# Reading a nanobody interface with an M23 peptidase domain

The target is a bacterial peptidase M23 domain-containing protein. The site of interest spans several β-strands and their neighbouring loops.

Target sequence: MPYSTAEGGNKGIDISAARGTPIYAAGAGKVVYVGNQLRGYGNLIMIKHNEDYITAYAHNDTLLVNNGQSVKAGQKIATMGSTDADSVRLHFQIRYRATAIDPLRYLPPQGSKPKC

Starting binder, a 122-residue nanobody (VHH): EVQLVESGGGVVQPGGSLRLSCAASGFTSDFIFMYWYRQAAGIERELIASILIDGDTSYADSVKGRFTISRDNSENTMYLQMNSLRAEDTGLYYCVKLEPDPDYPFGDYESWGQGTLVTVSS

Computed backbone of the complex, before any changes:
Amino acid sequence: MPYSTAEGGNKGIDISAARGTPIYAAGAGKVVYVGNQLRGYGNLIMIKHNEDYITAYAHNDTLLVNNGQSVKAGQKIATMGSTDADSVRLHFQIRYRATAIDPLRYLPPQGSKPKC
Amino acid sequence: EVQLVESGGGVVQPGGSLRLSCAASGFTSDFIFMYWYRQAAGIERELIASILIDGDTSYADSVKGRFTISRDNSENTMYLQMNSLRAEDTGLYYCVKLEPDPDYPFGDYESWGQGTLVTVSS
């Protein structure tokens, strides 16, 4: 599902794949939240990359990191699941100073032609 | 309905200290973030400090080392300890709570306080 700024809109992107698909950290950082206390997010990881940016990874089945742990870019941190979701998917957010922003501005657009 | 009430603002000399409080009442202790914004006259409001549900904190460069955000583990009460205050810290300080929207998956719901005025003047 695409990102939306509307009240009640999606504050990230959703990526569908098979249950158990590896979930990787988008960048190096420190795990600052691991848990399931936020309704609608399921098993959730948040990674702080610097004072300005946090990434969030929701709906996971298995969590492979602990609060306070340092991670490298591309490190496996979880497996894809459907916790607090109606289908198996990753819900991914980038938050700039707490505010969710459009992750697609920081990732290659879906449907971009590959360069030869 | 969540209501946020700030307190602790006032007039203080440069170099002085204040401690702001933000008490939440009404619905739920859940939050994604709680934060302090400040707004000086004629300037856009500025996010100055935030605290995540697990206690991780972040600060704007303009206040880092001088301000400390914290929360009371027993209540939805957030504090901002402000030390080494300067004239440019003058402004209206707002407490904000960001929580999951109860009616929409993945939505955020912001609750704002009415603000407490801090004046730093010699």

All structures and binding outcomes here are computed predictions, with no measurements behind them. Numbering runs sequentially along each chain, without an antibody scheme. Each candidate is compared with its parent sequence, the best design so far.

## 1. D108W

Binder D108, in CDR3, rests against target K11 and forms a salt bridge with target R95. The predicted binding outlook for D108W is negative. The candidate cannot be placed reliably, but trading a charge partner for a bulky ring is a plausible cause.

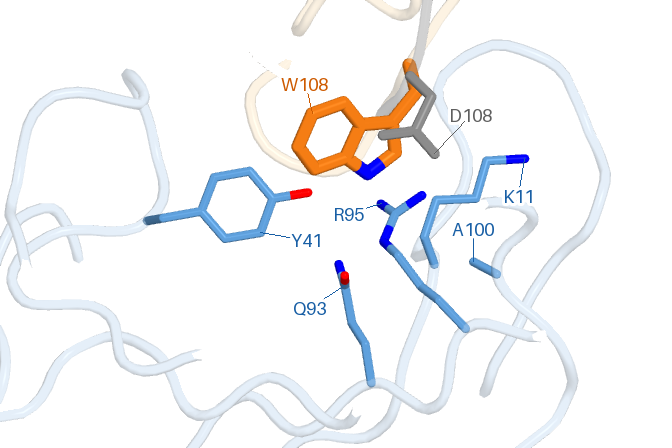
D108W laid onto the parent's pose, with the old side chain gray, the new one orange, and target residues including K11 and R95 blue. Here and below, any dashes link polar atoms that lie close in one sampled model; some don't hold up in repeat predictions, and the text doesn't count them.

## 2. L52F

In CDR2, binder L52 nestles against target V32 and M46. Adding L52F should make binding weaker, according to the prediction. No dependable arrangement emerges; the rigid ring may be too large for this hydrophobic patch.

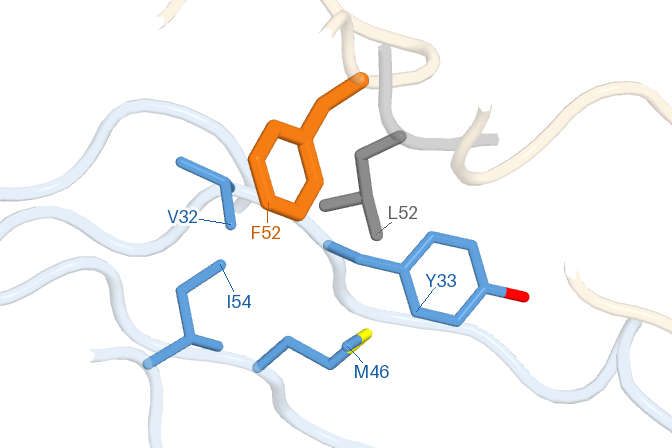
L52F with target V32, Y33, M46 and I54.

## 3. I32F

Binder I32, in CDR1, contacts target L38 and Y41. I32F, compared with the parent sequence, is predicted to reduce affinity. The new geometry is uncertain, though phenylalanine could crowd the target loop.

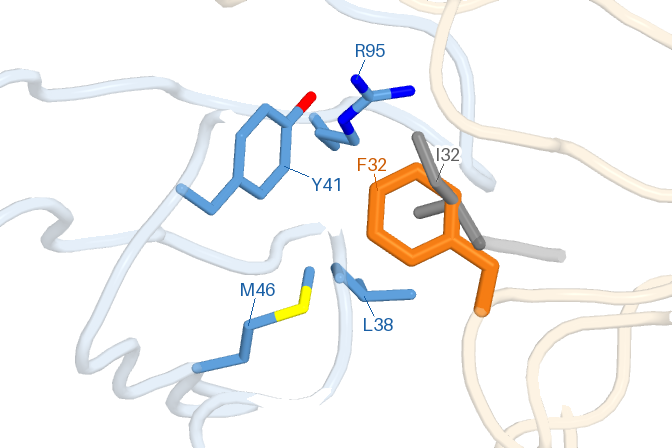
I32F with target L38, Y41, M46 and R95.

## 4. D108H

Histidine replaces the binder aspartate that meets target K11 and R95. With D108H in place, predicted binding falls. Its contacts are unresolved, but histidine, like tryptophan, offers no negative charge, which probably matters between two basic residues.

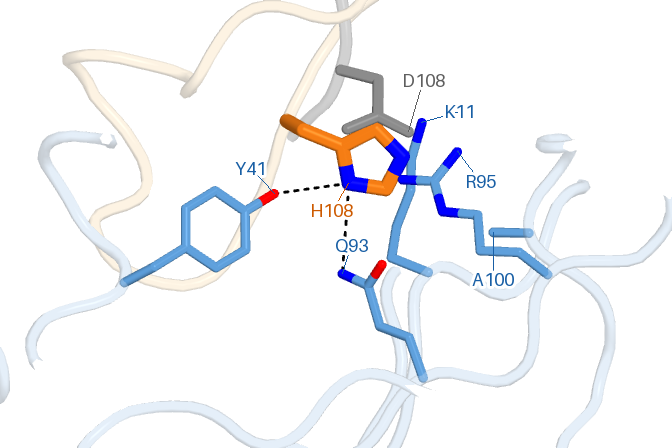
D108H with target K11, Y41, Q93 and R95.

## 5. F106N

Binder F106, in CDR3, lies against target N10, H59, R89 and H91. I read F106N as a predicted loss for binding. There is no trustworthy pose to inspect, but small, polar asparagine likely gives up the ring's packing.

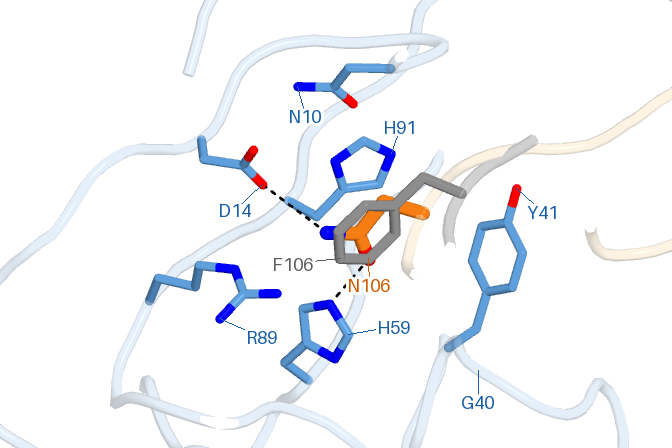
F106N with target N10, H59, R89 and H91.

## 6. P102W

Binder P102, also in CDR3, only grazes target R39. The computed binding outlook for P102W is negative. The candidate has no clear placement, and so faint a contact explains little; proline may instead help shape the loop.

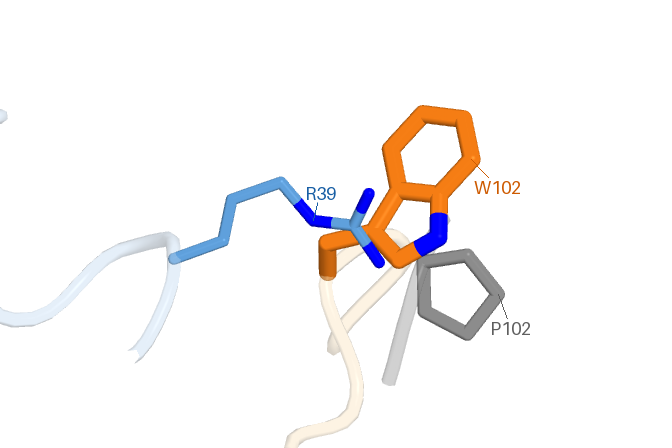
P102W laid onto the parent's pose, beside target R39.

## 7. F106L and D108E

Two CDR3 residues change together: F106, against target N10, H59, R89 and H91, and D108, beside target K11 and R95. Adding F106L and D108E is expected to make binding tighter, and this candidate replaces the start as the parent sequence.

L106 contacts target Y41, H59 and H91, while E108 keeps the K11 contact and R95 salt bridge. Preserving hydrophobicity and charge while altering shape may improve the fit, but neither substitution can be credited alone.

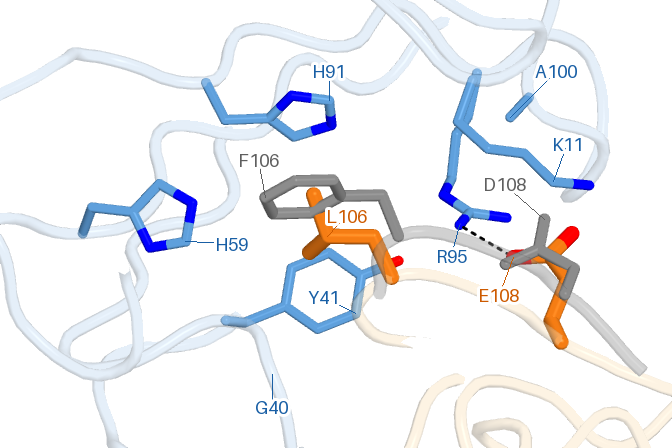
F106L and D108E with target K11, Y41, H59, H91 and R95.

## 8. D56P

Binder D56, in CDR2, touches target V32 and forms a salt bridge with target K48. Relative to the parent sequence, D56P is predicted to reduce affinity sharply. The complex is poorly defined; proline removes the charge and may also strain the backbone.

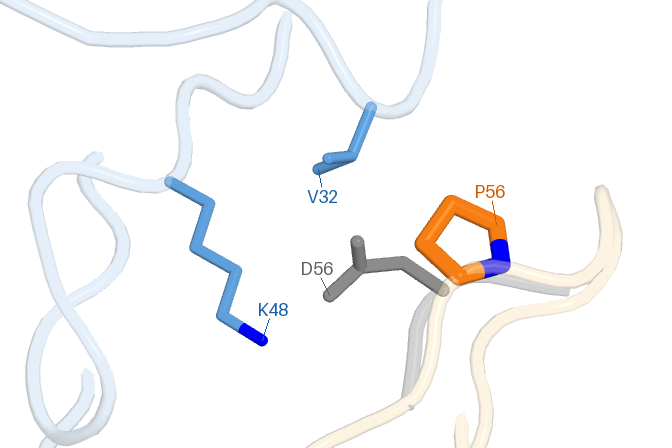
D56P with target V32 and K48.

## 9. D56S

Serine replaces the same aspartate beside target V32 and K48. With D56S in place, modelled binding falls steeply. Again no reliable pose results. Serine lacks proline's backbone restriction, so the missing charge is the likelier shared cause.

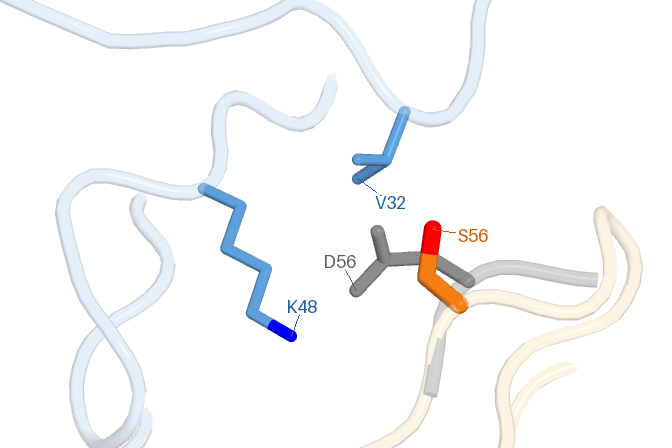
D56S with target V32 and K48.

## 10. D54G

Binder D54, in CDR2, leans on target Y33 and hydrogen-bonds to target N67. As I see it, D54G is a large predicted gain for binding, and it is carried forward.

G54 merely brushes Y33, so direct contacts do not explain the result. Glycine may relax the CDR2 turn, or spare the cost of stripping water from a carboxylate.

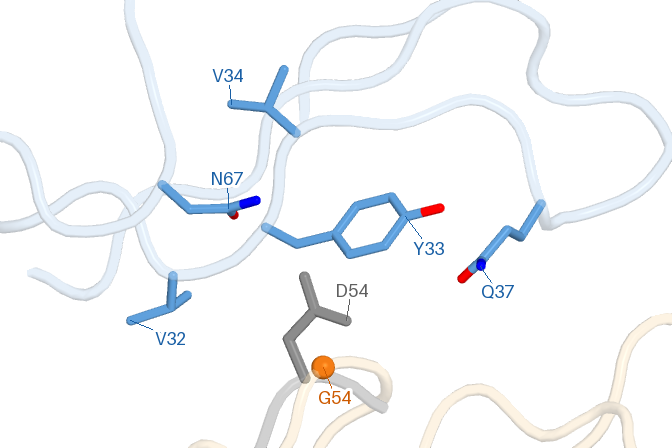
D54G with target Y33, Q37 and N67.

## 11. D56I

In the new parent sequence, D56 lies against target V32 and K48, still pairing with the lysine's charge. The predicted binding outlook for D56I is negative. I56 retains only the V32 contact, suggesting that hydrophobic packing cannot fully replace the salt bridge.

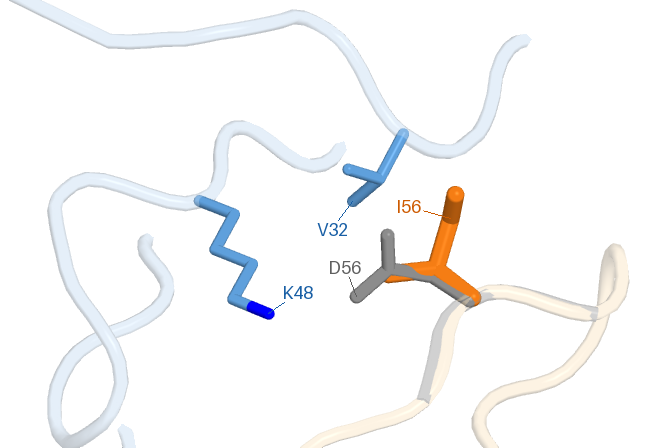
D56I with target V32 and K48.

## 12. L106T and E108L

Binder L106 now contacts target G40, Y41, H59 and H91, while binder E108 meets target K11 and R95. Adding L106T and E108L is expected to make binding much weaker. The new contacts cannot be assigned. Reduced hydrophobic bulk and lost charge could both contribute, in unknown shares.

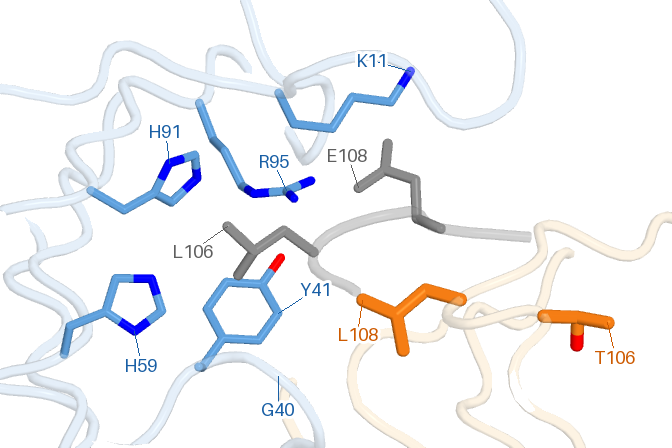
L106T and E108L laid onto the parent's pose, with target K11, Y41, H59, H91 and R95.

## 13. Y35V

Binder Y35, in CDR1, sits against target A98. Y35V, compared with the parent sequence, is predicted to enhance affinity, and it is kept.

V35 scarcely reaches A98, but contacts appear elsewhere: binder I32 with target R95, binder L98 with target A98, and binder P105 with target G40. A backbone hydrogen bond from binder P102 to target R39 disappears. The smaller side chain may let the surfaces settle together differently.

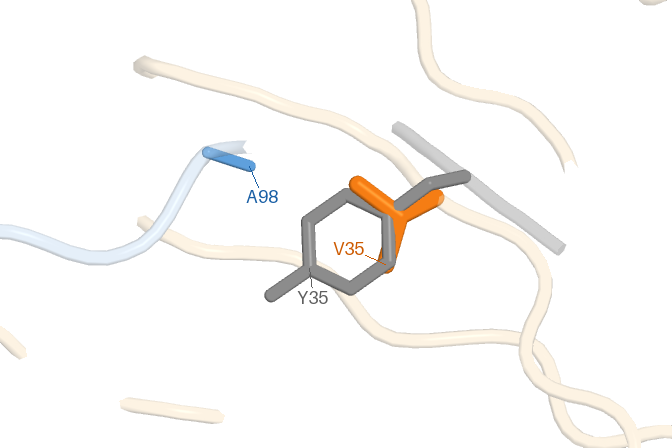
Y35V with target A98.

## 14. D56Q

Glutamine replaces binder D56, which still touches target V32 and pairs with target K48. With D56Q in place, computed binding drops a long way. No convincing pose is found. A neutral amide apparently cannot stand in for the charge, consistent with the other substitutions here.

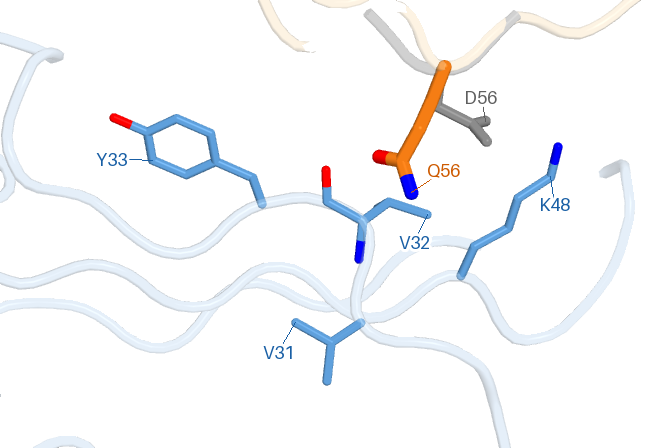
D56Q laid onto the parent's pose, with target V32, Y33 and K48.

## 15. G107Y

Binder G107, in CDR3, lightly skims target G9, K11 and Y41. I read G107Y as roughly neutral for predicted binding, so the parent sequence stays.

Y107 lies along target G8, G9 and N10, and binder P102 regains its backbone hydrogen bond to target R39. The added contacts bring no clear benefit, perhaps because losing glycine's flexibility offsets them.

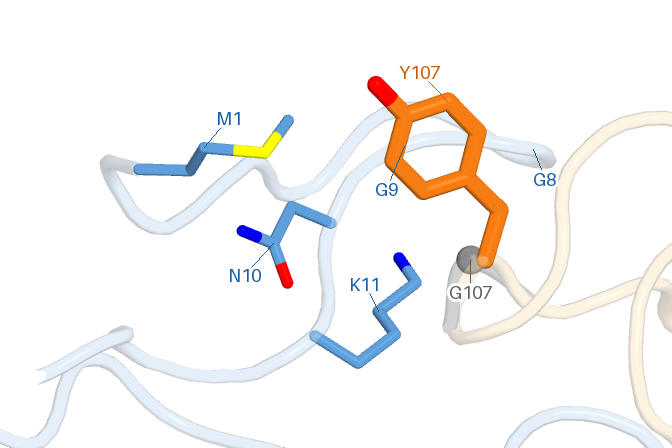
G107Y with target G8, G9, N10 and K11.

## 16. I53F and P105R

Binder I53, in CDR2, contacts target Y33 and L38; binder P105, in CDR3, contacts target R39 and G40. The predicted binding outlook for I53F with P105R is strongly negative.

F53 adds target Q37, and R105 forms a salt bridge with target D86 but approaches the like charge of target R89. Binder I32 and P100 gain contact with target Y41, while binder L106 loses its backbone hydrogen bond with target K11. Repulsion and a shifted loop may outweigh the gains, though neither substitution is isolated.

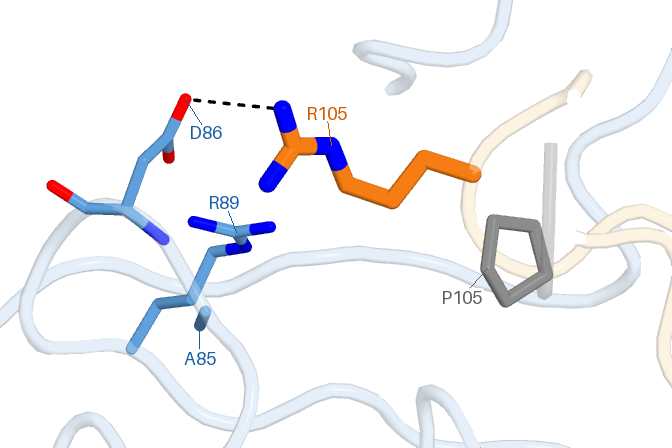
P105R with target A85, D86 and R89, the old binder laid onto the new pose.

## 17. P100H and G107L

In CDR3, binder P100 rests on target L38, and binder G107 skims target G9, K11 and Y41. Adding P100H and G107L is expected to make binding weaker.

H100 contacts target L38 and Y41 and hydrogen-bonds to the target R39 backbone; L107 finds no lasting partner. Binder D30, P102 and L106 gain target L38, R39 and N10, respectively. However, L106 loses target Y41 and its backbone bond with target K11. That disturbance may explain the decline, and either substitution could cause it.

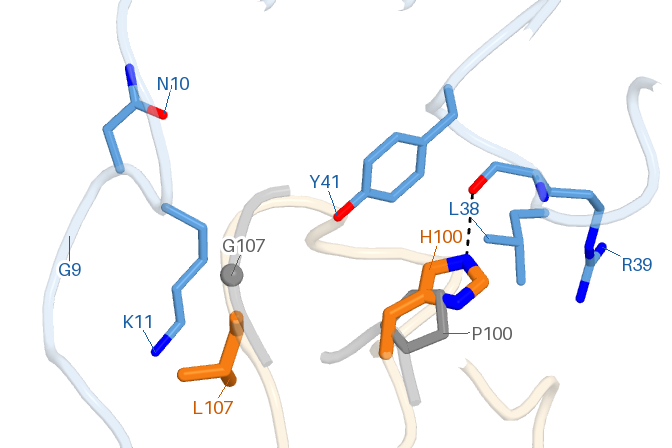
P100H and G107L with target G9, K11, L38, R39 and Y41.

## 18. I53T

Threonine replaces binder I53 against target Y33 and L38. I53T is predicted to roughly preserve affinity, and the parent sequence is retained.

T53 keeps both contacts, so a smaller β-branched residue seems sufficient. Binder L98 and P105 lose target A98 and G40, respectively, and binder L106 loses its backbone bond with target K11. Losing that bond alone is therefore unlikely to explain the two preceding outcomes.

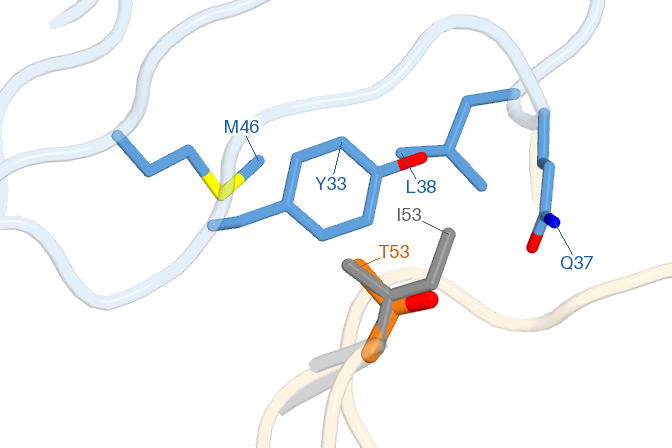
I53T with target Y33, Q37, L38 and M46.

## What the target asks of a binder

The best design in the series is candidate 13, carrying Y35V, D54G, F106L and D108E. Its predicted binding is far better than the start's, and its interface is modelled with moderate confidence.

Final sequence: EVQLVESGGGVVQPGGSLRLSCAASGFTSDFIFMVWYRQAAGIERELIASILIGGDTSYADSVKGRFTISRDNSENTMYLQMNSLRAEDTGLYYCVKLEPDPDYPLGEYESWGQGTLVTVSS

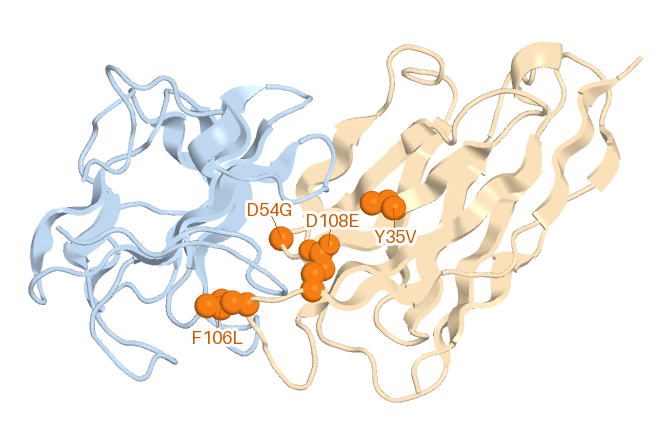
The whole final complex, with the target pale blue, the binder pale orange, and side chains that differ from the start as orange spheres.

The predictions favor two acidic anchors on the binder: aspartate at 56 facing target K48, and a carboxylate at 108, glutamate in the best design, facing target R95. They also favor medium-sized hydrophobic side chains: I32 against target L38, L52 against target V32 and M46, and L106 against target Y41, H59 and H91. Smaller residues are preferred at two binder positions, valine at 35 and glycine at 54, while threonine at 53 and tyrosine at 107 are tolerated.

The predictions argue against neutralizing either anchor, enlarging 32 or 52 to phenylalanine, or making 106 small and polar. They also suggest keeping the CDR3 prolines, although only P102 is changed on its own. Extra contacts alone are an unreliable guide to better predicted binding.